Substitutions in a nanobody modelled against a Paracoccaceae winged helix domain-containing protein

Target sequence: MGKPQTWDRVIWTQISTDGTIGKFTTTAGETWALRALIAAGNEGLRPTDGAEGRFALLVEKLRALGVQIDSTSQAAGANVRTGFRLMGTVERFR

Starting nanobody (VHH) sequence: QVQLVESGGGLVQAEGSLRLSCLVSGDVFDVLAIGWYRQAPGKQREFVARIILGTLLNYADSVRGRFTISKDNSKKTLYLQMGSLQPEDTAVYYCRLKTSRIYWGQGTQVTVSS

Backbone model:
């Protein structure tokens, strides 16, 4: 039987900005958001068009797991757009 | 090997439209992001638009609402539809692919005359 690829219950190693090493486990949604932040890199990610609320919720869940994520708010006319950037280093452990 | 080849650049008048293409060749695995960056003379290369994890569209504020990124997986081609072009959009546009490595194309010149 072939090994299924799953993004639920993924284990990660984090090296925090102060050098502290930790591990955490993500659900499928949290994994998606974390991988999106990894993909975005230093430029960060300002979600667009219907994704803002869900992404922000997933960022809060990641922060609760101890993941370091920086936030910035930027006015765009009458609206405020929040950007997110992963701090430190994370890698899939398993 | 992985190669990115941009095409579709050219000279266009302000308020005009242009469509860029980026052909991806070679074996590509675990794509995190694919997108467009641009560099105007004397400026740093800047992010324009990208597709993250194959589904999440991400745009720089300066192009949001005017540019549309898309892809055609069967043709291994990334597109950038540029509308309402202004002289400040003049730049060399580069395709960028992020996996475990970062790959760049050669760039295609877009010039917007006033």
């Amino acid at each position: 039987m072939g090994k299924p690829q799953t993004w639920d219950r993924v284990i990660w190693t984090q090296i925090s900005t102060d050098g502290t090493i930790g591990k955490f486990t993500t659900t499928a949604g949290e994994t998606w958001a974390l991988r999106a932040l990894i993909a975005a890199g230093n430029e960060g990610l300002r979600p667009t068009d219907g994704a803002e609320g869900r992404f922000a919720l997933l960022v809060e869940k990641l922060r609760a797991l101890g993941v370091q994520i920086d936030s910035t708010s930027q006015a765009a006319g009458a609206n405020v757009r929040t950007g997110f950037r992963l701090m430190g280093t994370v890698e899939r452990f398993r | 090997q992985v190669q990115l080849v941009e095409s579709g650049g050219g000279l266009v008048q302000a308020e005009g439209s242009l469509r860029l293409s980026c052909l991806v060749s070679g074996d590509v695995f675990d794509v995190l992001a694919i997108g467009w960056y641009r560099q105007a003379p004397g400026k740093q290369r800047e992010f324009v638009a990208r597709i993250i994890l194959g589904t999440l569209l991400n745009y720089a504020d300066s192009v949001r609402g005017r540019f549309t990124i898309s892809k055609d997986n069967s043709k291994k081609t990334l597109y950038l539809q540029m509308g309402s072009l202004q002289p400040e959009d003049t730049a060399v546009y580069y395709c960028r692919l992020k996996t475990s490595r970062i790959y760049w194309g050669q760039g295609t010149q877009v010039t917007v005359s006033s």

The site comprises helical target residues, including W32, R35, A36, I38, A39, A40 and F55, the loop from E43 to D49, and nearby strand residues such as R81. Numbering is sequential along each chain and follows no antibody scheme. All structures and binding outcomes here are computed predictions, with no experimental measurement behind them.

In the starting design, binder L32 (CDR1) and K98 (CDR3) rest on target A39, while I52, L53 and L56 (CDR2) cover target W32, R35, A36, A40 and L45. Binder R50 and D61 form salt bridges with target E43 and R46, respectively. Substitutions always refer to the binder, and each candidate is compared with the parent, the best design up to that point.

The first candidate combines L32W, R96V and I102E, and ranks far worse. Binder L32 touches target A39 in the parent, whereas R96 and I102 in CDR3 have no stable contacts. The candidate cannot be placed on the target with confidence, so there are no new contacts to explain the result.

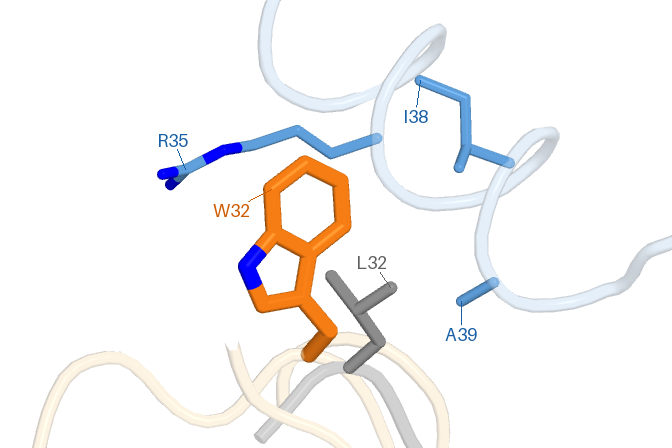
L32W beside target R35, I38 and A39, with the old side chain gray, the new one orange and target residues blue. Throughout, dashed lines are the polar contacts of just the one model drawn; only those that persist from model to model count as bonds in the text.

With L32W, L53Q and R96V, the nanobody is a better predicted binder. The larger tryptophan reaches target R35 and I38, where leucine met A39. Binder Q53 still lies against target W32 and R35, and adds hydrogen bonds to the backbone of the former and to R35, which leucine's side chain cannot make. V96 stays off the target. These gains plausibly offset lost hydrogen bonds from binder Y37, R50 and K98. The contrast with the first candidate implicates I102E, the absence of L53Q, or both. All three substitutions carry forward into the new parent.

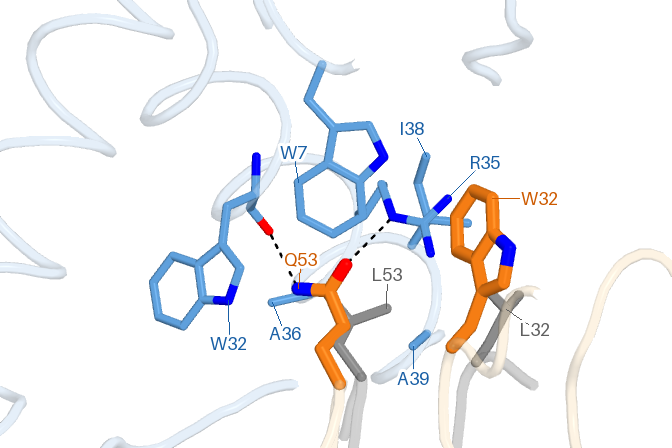
L53Q and L32W with target W32, R35, A36, I38 and A39.

D30N with K98N ranks far worse. In the parent, binder D30 in CDR1 forms a salt bridge with target R35, and K98 lies against target A39. Asparagine removes the charge at both positions and shortens the side chain at 98. Either could matter, but no reliable pose emerges.

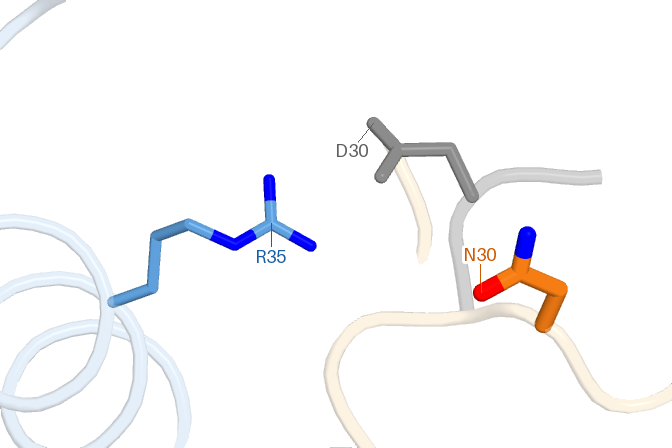
D30N overlaid on the parent's pose, next to target R35.

W32F and T55E together give a much poorer predicted binder. Phenylalanine keeps the contacts with target R35 and I38 and adds A39. In CDR2, E55 packs against and hydrogen-bonds to target W32, which threonine only grazes. The contacts do not explain the decline, although a smaller ring or the cost of partly burying a charge might contribute.

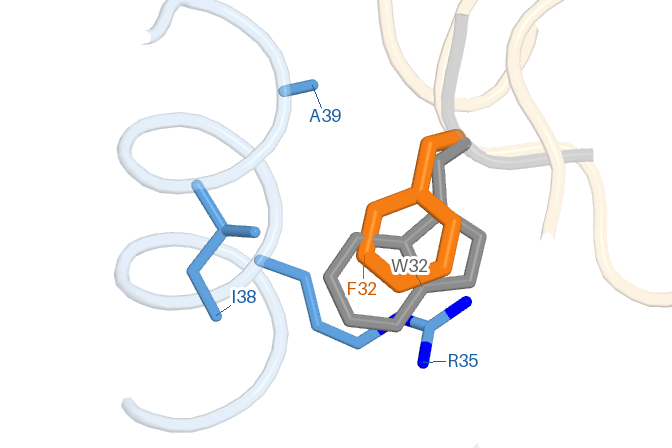
W32F beside target R35, I38 and A39.

The candidate carrying W32L and I52V ranks far worse. Binder L32 keeps target R35 but loses I38, and V52 keeps target A36 but loses A40 and L45. Both side chains shrink, probably leaving the nonpolar surface less well covered. New polar contacts from binder Y37, D61 and K98 do not rescue the ranking.

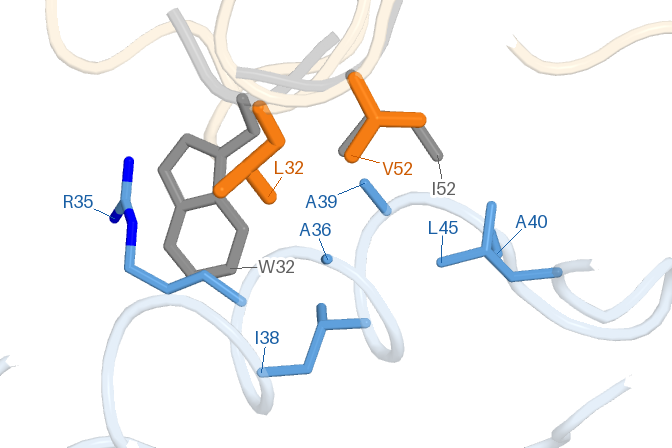
I52V and W32L with target R35, A36, I38, A39, A40 and L45.

Three CDR2 substitutions, R50V, Q53L and L57H, yield a poorer predicted binder. Valine gives up arginine's salt bridge with target E43 and its packing and backbone hydrogen bond at A40. Leucine at 53 packs against target W32, R35 and A36 without glutamine's hydrogen bonds. H57 contacts target D49 and bonds to T48 through its backbone, but the polar losses at 50 and 53 appear to weigh more.

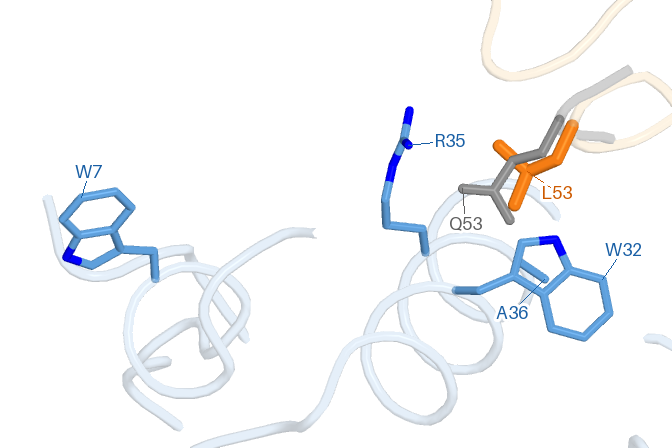
Q53L among target W7, W32, R35 and A36.

R50Y, I52L and K98F in combination rank far worse. The parent uses these positions for the salt bridge to target E43 and for packing on A36, A39, A40 and L45. Exchanging two flexible, positive side chains for rings could disturb both charge pairing and fit. With no dependable pose, however, no single substitution can be blamed.

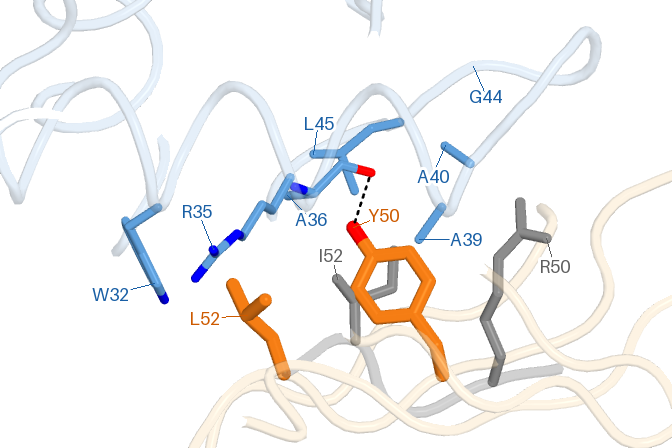
R50Y and I52L with target A36, A39, A40, G44 and L45.

The next candidate, W32L with Q53L and N58S, ranks worse. Binder L32 only brushes target R35 and A39, and L53 again lacks the glutamine's hydrogen bonds. In CDR2, N58 lies against target L45, whereas the shorter serine hardly reaches L45 or R46. Contact thins at all three positions, so their shares cannot be separated.

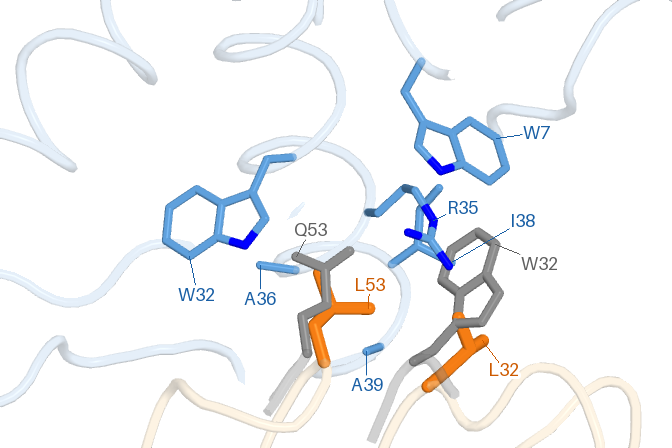
Q53L and W32L near target W32, R35, A36, I38 and A39.

F29Y with N58D makes a better predicted binder. Position 29 in CDR1 has no lasting target contact before or after. D58 preserves the packing on target L45 and gains a hydrogen bond to the backbone of R46; a carboxylate is a good acceptor for a backbone NH and may also suit the nearby arginine. Hydrogen bonds from binder Y37 to target E43 and from binder R50 to the target G44 backbone return. N58D is the likelier contributor, though it is not tested alone. The parent now includes both substitutions.

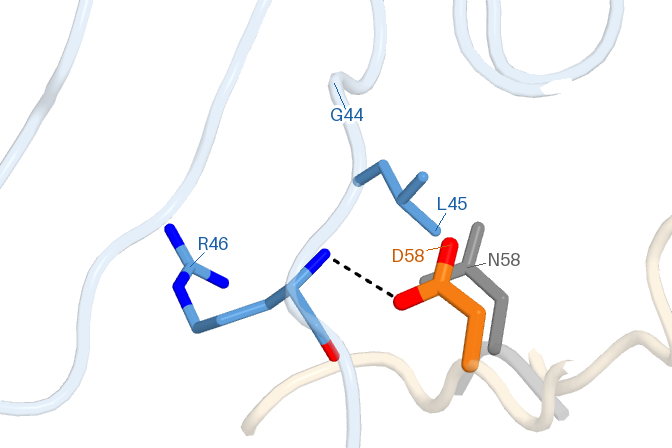
N58D beside target G44, L45 and R46.

Restoring the starting leucines through W32L and Q53L produces a design that ranks worse. Binder position 32 retreats from target R35, I38 and A39 to A39 alone, and position 53 keeps its packing but forfeits its hydrogen bonds. This supports the tryptophan and glutamine as a pair, without showing which matters more.

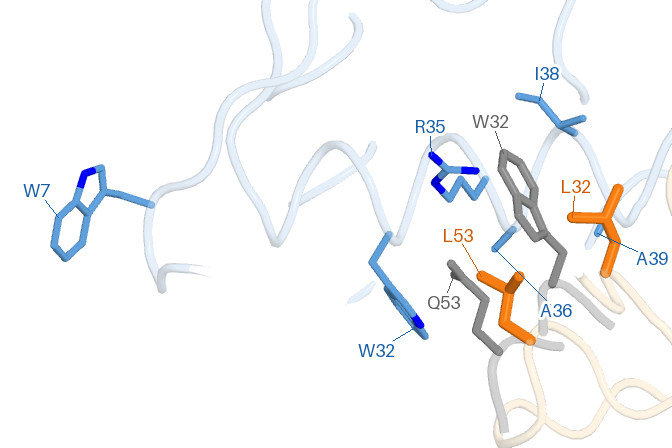
Q53L and W32L with target W32, R35, A36, I38 and A39.

Q53W alone gives a far poorer predicted binder. Glutamine fits against target W32 and R35 and hydrogen-bonds with both, while the tryptophan variant has no trustworthy pose. Since leucine can also be accommodated here, the rigid indole is probably too bulky, besides lacking the amide's bonding pattern.

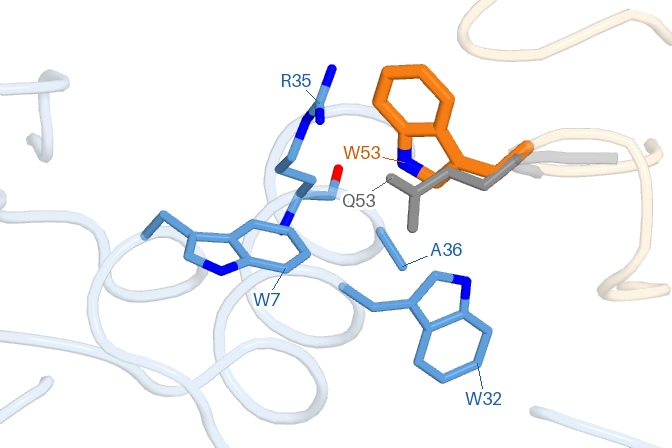
Q53W among target W7, W32, R35 and A36.

A candidate with W32L, I52V and Q53L ranks far worse. Binder L32 makes only glancing contact, L53 loses the hydrogen bonds, and V52 retains target A36 but not L45. The fall is larger than for the two leucines alone on the same parent, suggesting that valine is too short to span these target residues.

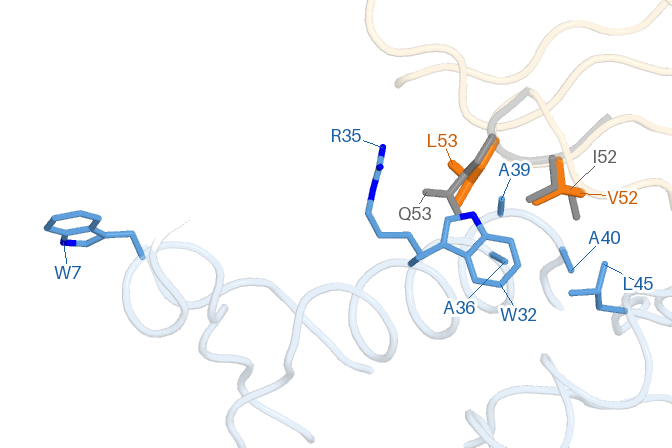
Q53L and I52V with target W32, R35, A36, A39, A40 and L45.

On its own, I52L ranks better and becomes the parent. Leucine keeps isoleucine's contacts with target A36 and L45 and adds A39, while neighboring binder Q53 gains packing on target A36. The isomers have the same size, so branching farther from the backbone probably fits this surface better. The result also points toward R50Y or K98F as the trouble in the earlier candidate containing I52L.

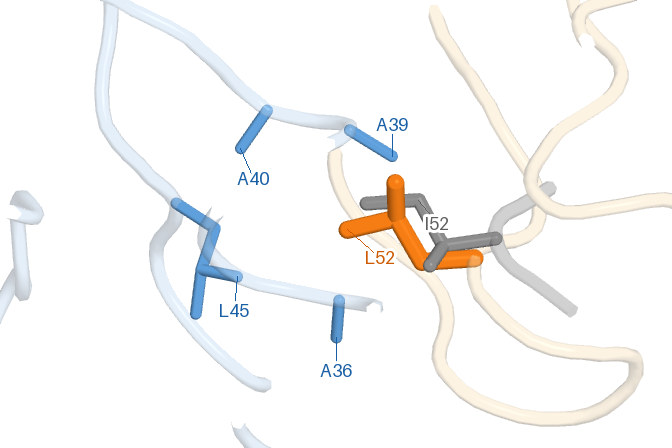
I52L beside target A36, A39, A40 and L45.

D30E, T55S and L57Y result in a poorer predicted binder. Glutamate keeps the negative charge but scarcely meets target R35, and the salt bridge is lost. Serine, like threonine, only skims target W32. Y57 gains backbone hydrogen bonding with target T48, which leucine merely grazes. The lost bridge is the most evident cost, hinting that side-chain length matters at 30 as well as charge.

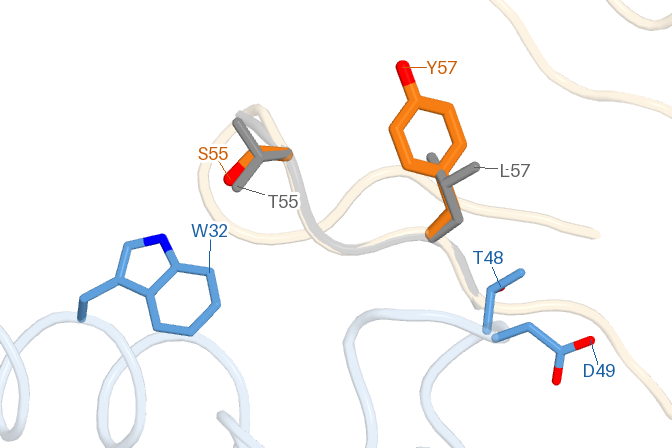
L57Y and T55S near target W32, T48 and D49.

The combination of D30G, D58E and Y59M ranks far worse. In the parent, binder D30 pairs with target R35, D58 engages target L45 and R46, and Y59 rests on target T48. The substitutions thus alter contacts on both the helix and the loop, but the pose is too uncertain to show which are responsible.

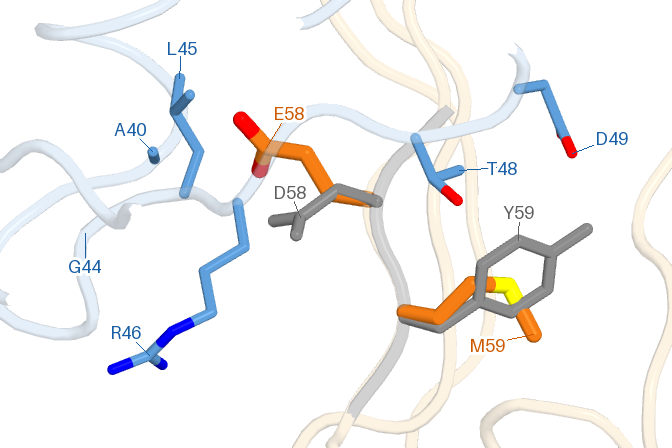
D58E and Y59M overlaid on the parent's pose, with target L45, R46, T48 and D49.

With D30G, W32L and Q53L, the design is a much poorer predicted binder. Glycine cannot form the salt bridge to target R35, binder L32 barely reaches the helix, and L53 loses its hydrogen bonds and its packing on target W32. All three positions engage target R35 in the parent, so the decline plausibly reflects a weakened hold around that arginine.

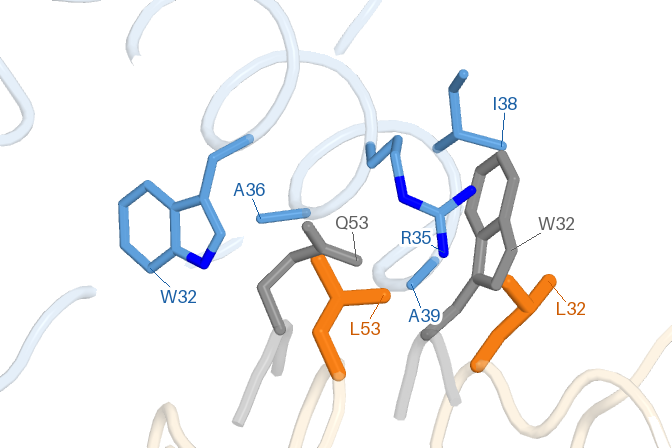
Q53L and W32L beside target W32, R35, A36, I38 and A39.

The best design overall carries F29Y, L32W, I52L, L53Q, N58D and R96V. It ranks far better than the starting nanobody, and its interface is predicted with confidence.

Final sequence: QVQLVESGGGLVQAEGSLRLSCLVSGDVYDVWAIGWYRQAPGKQREFVARILQGTLLDYADSVRGRFTISKDNSKKTLYLQMGSLQPEDTAVYYCVLKTSRIYWGQGTQVTVSS

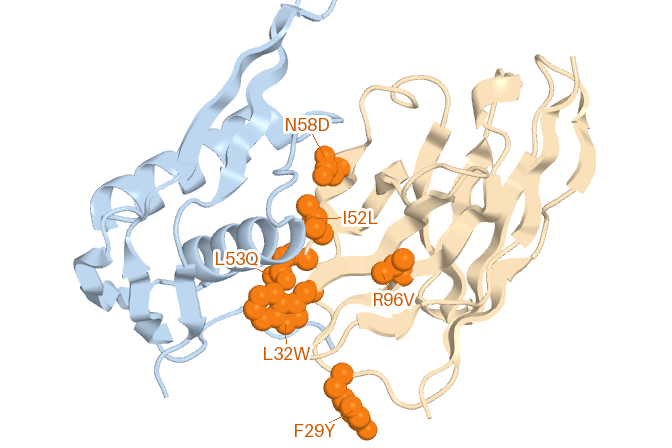
The final complex, with the target pale blue, the binder pale orange and side chains that differ from the start as orange spheres.

The predictions favor a binder that surrounds target R35 and covers the nonpolar surface beside it. On the binder, that means aspartate at 30 for the salt bridge, tryptophan at 32 across target R35, I38 and A39, and glutamine at 53 for hydrogen bonds to target W32 and R35. Leucine at 52 spans target A36, A39 and L45, and binder L56 packs against target W32, L45, P47 and F55. Along the target loop, the favored design keeps binder R50 and Y37 for E43, D58 for the R46 backbone and Y59 for T48, while binder K98 holds target A39. Binder Y29 and V96 have no demonstrated role of their own.

The predictions argue most directly against tryptophan at binder position 53, valine at 52 and a return to leucines at both 32 and 53. Replacing binder D30, R50 or K98 also accompanies a worse ranking every time, although always alongside other substitutions. Extra contacts elsewhere do not offset such changes in these candidates.